Side-chain replacements in a minibinder against a Vibrio STAS domain

The starting design is a 73-residue minibinder with four helices, modelled against a largely helical face of a STAS domain-containing protein from Vibrio. Its second and fourth helices supply most of the interface. Every structure and every change in binding described here comes from computation, not from measurement.

Target sequence: MDCLLPESLDISTVLDTTTQYQHWLTQASTLHINASEVVRVDAAGIQALTALFLTAKRNQIEVQLINPTNLLLEGISTLGLKEQFEKSNSVGE

Starting design: SKAFKKAIKEAYEAAKKALEEAENPNEEAIEIAEKMKEALEKLADKEPPEEVIRKFGSPGNMAASFIQLILNN

This is the structural model for those sequences.
Amino acid sequence: MDCLLPESLDISTVLDTTTQYQHWLTQASTLHINASEVVRVDAAGIQALTALFLTAKRNQIEVQLINPTNLLLEGISTLGLKEQFEKSNSVGE
Amino acid sequence: SKAFKKAIKEAYEAAKKALEEAENPNEEAIEIAEKMKEALEKLADKEPPEEVIRKFGSPGNMAASFIQLILNN
């Protein structure tokens, strides 16, 4: 299932995006989270996205981040969260 | 910015305690709270506090938001 992220992942959008994330988790067992339009982030937005990935993993929903912008990747890296968004994070450790 | 780093530490230690005391603790979320704390402490050494807050939010708001996202739907 293709899921498009909004242009802003920040405190101003986090309520709406979190509601959307919870909906996506009910719709499919595989989610492709398309970040191609993301041009503004803050920690609240990145935390909400991380919570989506954690919740998906706990419920055995496959989730993959696709087309991330450099801004989003830099924010994820700055917050120490790269491992949470890596493909094939099914190492079981 | 030692005061700012202290605020980061206090906020995320409170978040970790709340997550540990939950009825169904999420150990992966607890580890991520620790990772975010450490990353923000390093960033506070490189950036003025007002820039970190403008880009990422206050440490208290970030930690509280993370708890709510993990514990409450």

Along binder helix 2, Ile32, Met36, Ala39, Leu40 and Leu43 cover a mostly nonpolar patch that includes target Leu54, Thr78, Leu79 and Leu81. Binder Phe56, in helix 3, meets the same patch and target Ala43, while helix 4 lies across target Gln47, Ala48 and Ala51. Each step makes one replacement in the parent sequence, meaning the best design so far, and is judged against it.

1. What does N26S do in the loop before binder helix 2? It is predicted to weaken binding greatly. Binder Asn26 rests against target Arg58, and with serine the binder can no longer be placed reliably. The shorter side chain may fail to reach the arginine or may alter the loop, though that contact alone hardly explains so large an effect. Asn26 stays.

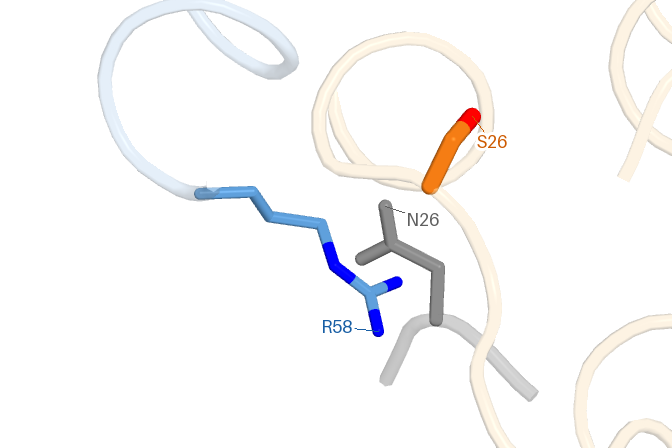
N26S is laid onto the parent's pose near target Arg58, with the old side chain gray, the new one orange and the target's residues blue. Only one of the repeated predictions is pictured each time, with dashes for its possible hydrogen bonds; only those that persist from model to model count as bonds in the text.

2. How does L69W fare in binder helix 4? The predicted effect is negative, so leucine is kept. Binder Leu69 fits among target Thr18, Ala48 and Ala51, whereas the tryptophan variant has no dependable binding arrangement. A broad, rigid ring is probably hard to accommodate between these target helices.

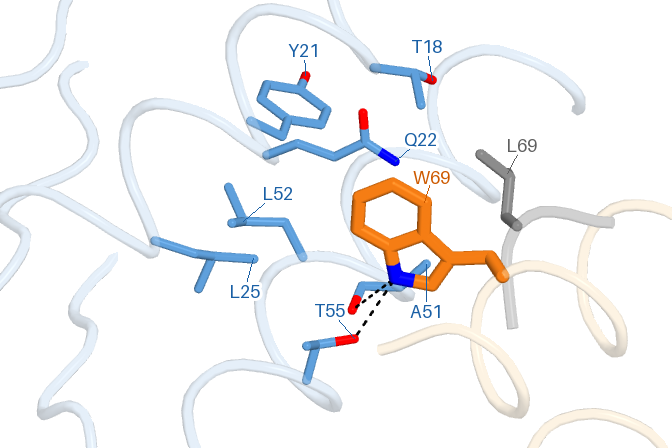
L69W is shown among target Thr18, Tyr21, Gln22, Ala51 and Leu52.

3. What follows from Y12R in binder helix 1? This replacement is predicted to be very harmful. Binder Tyr12 forms a hydrogen bond with target Gln47, and with arginine the structure of the complex becomes uncertain. Arginine can also donate hydrogen bonds, so the lost ring or the added charge may be the greater problem. The parent sequence is unchanged.

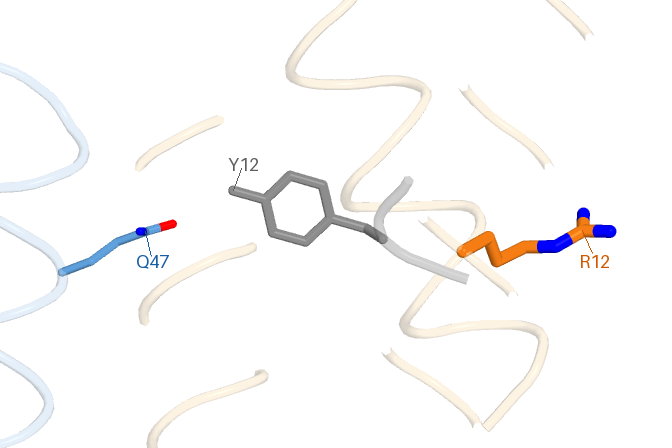
Y12R is overlaid on the parent's pose beside target Gln47.

4. Does M62Y in binder helix 4 change binding? It is predicted to weaken it sharply, and methionine remains. Binder Met62 lies against target Ala43, and its backbone hydrogen-bonds to target Gln47. The variant finds no convincing position on the target, perhaps because a stiff aromatic ring cannot follow the contour that flexible methionine does.

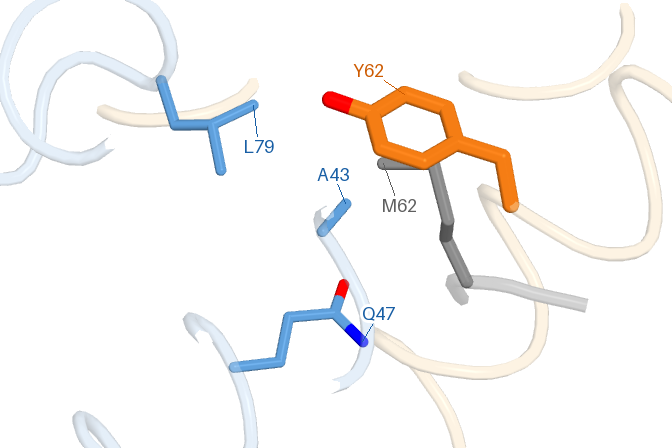
M62Y is laid onto the parent's pose with target Ala43, Gln47 and Leu79.

5. What happens with S65G, also in helix 4? It is predicted to strengthen binding, and this variant becomes the parent sequence. Binder Ser65 only grazes target Gln47, and glycine lightly brushes both Gln47 and Ala44. Elsewhere, the backbone of binder Phe66 gains a hydrogen bond to target Gln47, and binder Gln68 meets target Val14. Binder Tyr12, Asn26 and Lys35 lose their respective links to target Gln47, Arg58 and Glu83. Glycine usually costs a helix some stability, but here the absence of a side chain may let helix 4 settle closer to the target.

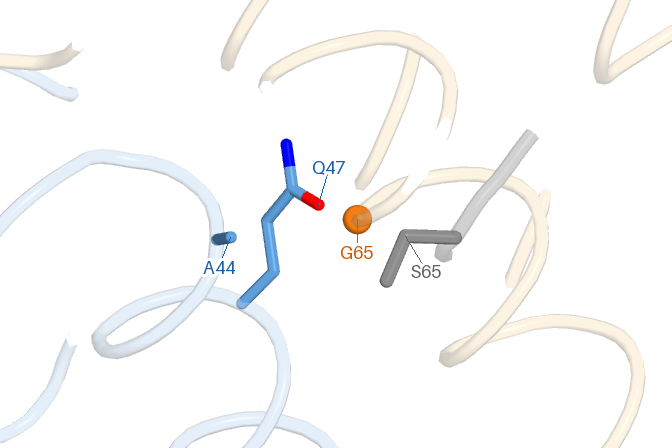
S65G is shown facing target Ala44 and Gln47.

6. What is the effect of L40T in binder helix 2? The prediction is strongly negative. Binder Leu40 presses against target Leu79, and the threonine variant cannot be positioned with confidence. Threonine is shorter, more polar and less suited to a helix, so it probably covers the target leucine poorly. Leu40 is retained.

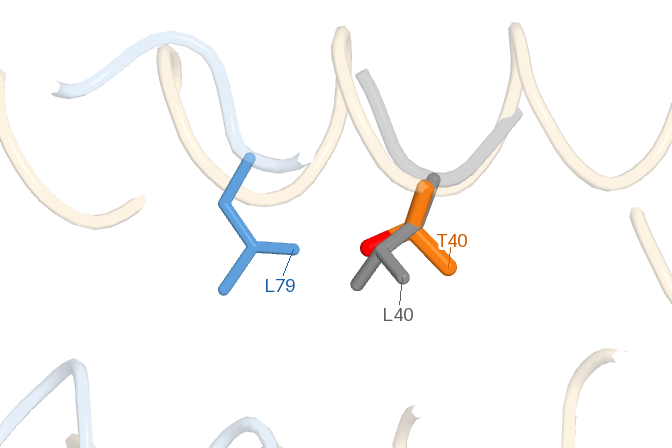
L40T is overlaid on the parent's pose next to target Leu79.

7. How does binding respond to A15Q in binder helix 1? The replacement is predicted to be very helpful, and it joins S65G in the parent sequence. Binder Ala15 has no lasting contact with the target, whereas glutamine hydrogen-bonds to target Gln47. Binder Lys35 regains its salt bridge with target Glu83, and binder Met62 and Phe66 pick up contacts with target Ala43 and Ala51, respectively. The Phe66 backbone bond and the Gln68 contact gained in step 5 disappear. The longer side chain plausibly gives the target's amide a well-placed partner that alanine cannot offer.

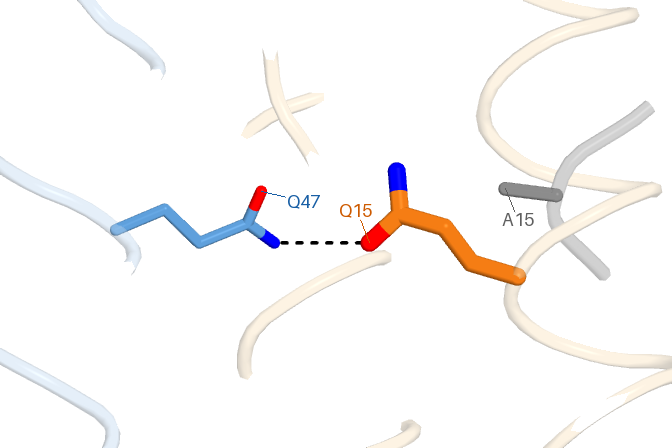
A15Q is shown with target Gln47.

8. Where does I32S, in binder helix 2, leave the design? Predicted binding is much weaker, so isoleucine stays. Binder Ile32 nestles among target Thr50, Leu54 and Gln84, and with serine no reliable complex emerges. A small hydroxyl side chain would likely leave a gap where the branched hydrocarbon sits.

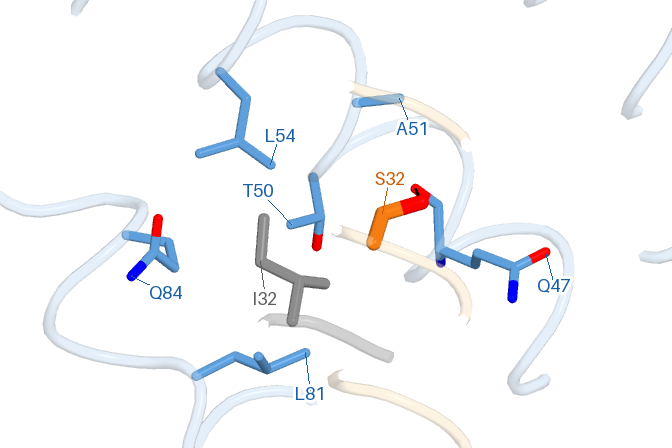
I32S is shown among target Thr50, Leu54, Leu81 and Gln84.

9. What comes of Q68E in binder helix 4? It is predicted to be harmless but brings no clear gain, and the parent sequence keeps glutamine. Binder Gln68 leans on target Thr18, and glutamate does the same. The two are nearly identical in shape, and the position appears to tolerate a negative charge.

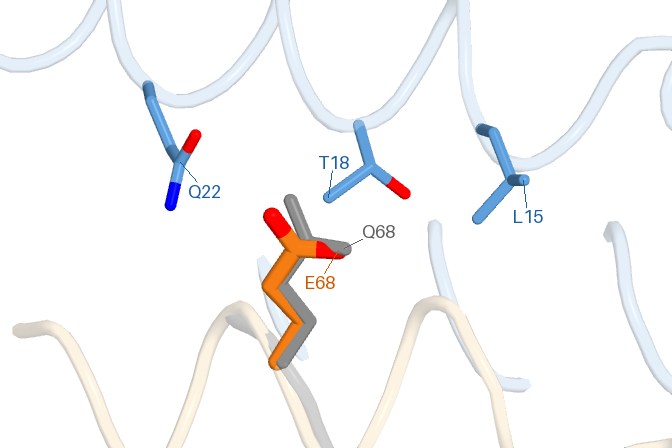
Q68E is shown near target Leu15, Thr18 and Gln22.

10. How does F56H in binder helix 3 compare with the parent sequence? It is predicted to weaken binding severely and is set aside. Binder Phe56 lies against target Thr78 and Leu79, while its backbone hydrogen-bonds to the backbone of target Ala43. With histidine, the binder's placement is in doubt. The smaller, more polar ring may suit this patch poorly and so fail to hold the backbone in position.

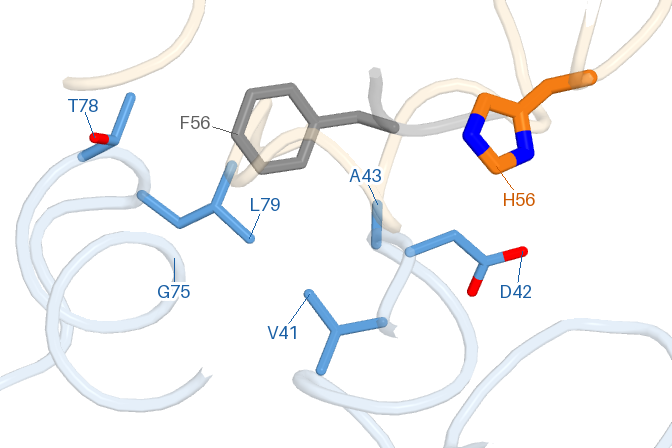
F56H is laid onto the parent's pose near target Asp42, Ala43, Thr78 and Leu79.

11. What does G65Y do in binder helix 4? Its predicted effect is large and negative. Binder Gly65 now skims target Val14, Thr18 and Ala48, and the tyrosine variant has no trustworthy fit. Since glycine also outranks serine, the likely reason is that the helix passes too close to the target to leave room for a side chain. Gly65 is carried forward.

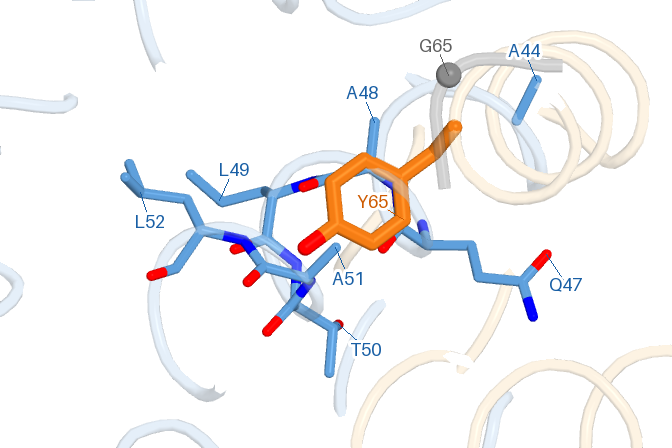
G65Y is overlaid on the parent's pose by target Ala44, Gln47, Ala48 and Ala51.

12. And what of N73Q, at the binder's C-terminus? Predicted binding is essentially unchanged. Binder Asn73 touches target Thr55, and glutamine preserves that contact. The end of a chain probably has enough freedom to absorb a slightly longer amide side chain. The parent sequence retains asparagine.

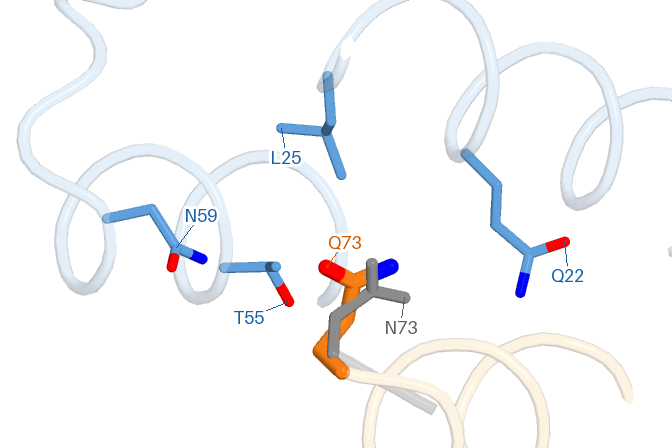
N73Q is shown with target Gln22, Leu25, Thr55 and Asn59.

13. How does L69Y turn out in binder helix 4? It is predicted to be highly harmful, and leucine stays. In this parent sequence, binder Leu69 is surrounded by target Thr18, Tyr21, Gln22, Ala51 and Leu52. Tyrosine leaves the binding geometry unresolved. Together with the tryptophan variant, this suggests a pocket that takes a compact aliphatic side chain more readily than a large aromatic one.

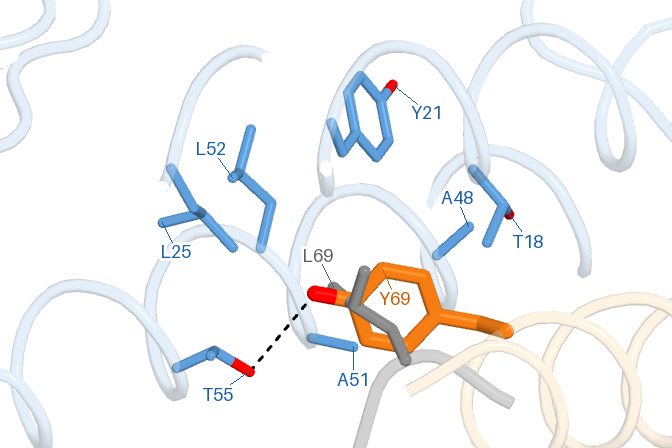
L69Y is shown among target Thr18, Tyr21, Ala48, Ala51 and Leu52.

14. Does A39N in binder helix 2 alter binding? The predicted effect is neutral, so alanine is kept. Binder Ala39 touches target Leu79, and asparagine holds that contact while adding a hydrogen bond to the leucine's backbone. Binder Lys35 also reaches target Gly80, and binder Gln68 meets target Leu15 and hydrogen-bonds to target Thr18. However, binder Ile32, Leu43 and Leu69 part from target Leu54, Thr78 and Thr18, respectively. The gains and the lost packing may roughly cancel.

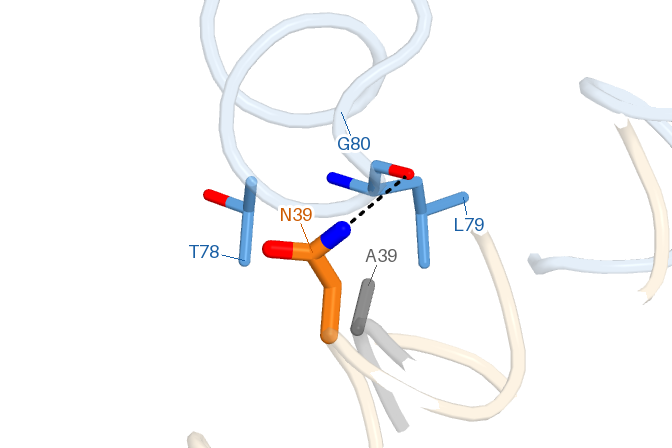
A39N is shown beside target Thr78, Leu79 and Gly80.

15. What results from F56K in binder helix 3? A steep loss of binding is predicted, and phenylalanine remains. Binder Phe56 covers target Thr78 and Leu79 and shares a backbone hydrogen bond with target Ala43, but the lysine variant cannot be seated reliably. As with histidine, the probable cause is the loss of a large nonpolar ring, here compounded by a charge.

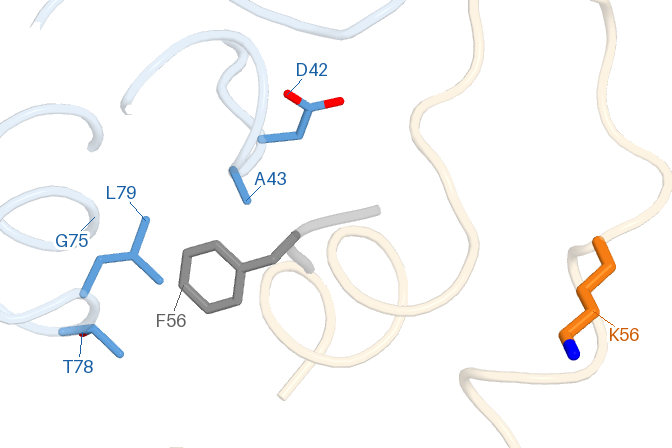
F56K is laid onto the parent's pose with target Asp42, Ala43, Thr78 and Leu79.

16. What is the outcome of Q68M in binder helix 4? It is predicted to weaken binding greatly and is not adopted. Binder Gln68 contacts target Thr18, whereas methionine finds no consistent partner. The binder shifts, with its Met36 and Met62 leaving target Ala43 and its Phe66 leaving target Ala51. Because glutamate is tolerated, the position may prefer a polar side chain, although the local contacts do not explain the wider movement.

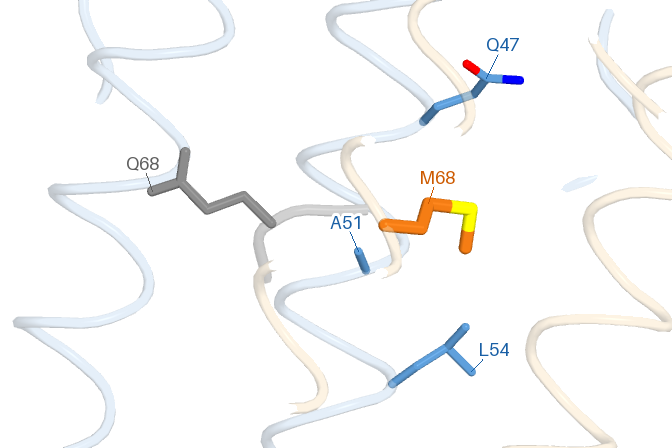
Q68M is shown with the parent binder laid onto the new pose, alongside target Gln47, Ala51 and Leu54.

The best design in the series is A15Q+S65G, which is predicted to bind far more strongly than the starting design.

Final design: SKAFKKAIKEAYEAQKKALEEAENPNEEAIEIAEKMKEALEKLADKEPPEEVIRKFGSPGNMAAGFIQLILNN

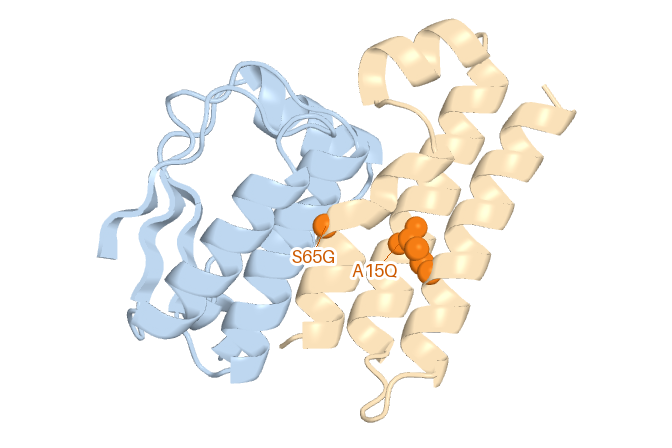
The whole final complex is shown with the target pale blue, the binder pale orange and the side chains that differ from the start as orange spheres.

Against this target, the predictions favor a closely fitted nonpolar core. That means phenylalanine at binder position 56 and leucine at 40 against target Leu79, isoleucine at 32 against target Thr50 and Leu54, methionine at 62 against target Ala43, and leucine at 69 in the pocket around target Tyr21 and Ala51. Binder Met36 and Phe66 also contribute contacts, though no replacement tests them. At binder position 65, where helix 4 runs close to the target, glycine is preferred.

Among polar positions, the predictions favor glutamine at binder position 15 to hydrogen-bond with target Gln47. They also support keeping binder Tyr12 and Asn26, each tested by only one replacement. In the final model, binder Glu28 and Lys35 form salt bridges with target Arg58 and Glu83, respectively. There is some latitude at binder positions 39 (alanine or asparagine), 68 (glutamine or glutamate) and 73 (asparagine or glutamine).

The changes to avoid, on these predictions, are large aromatic rings at binder positions 62, 65 and 69, smaller polar or charged side chains in place of the nonpolar ones at 32, 40 and 56, and methionine at 68.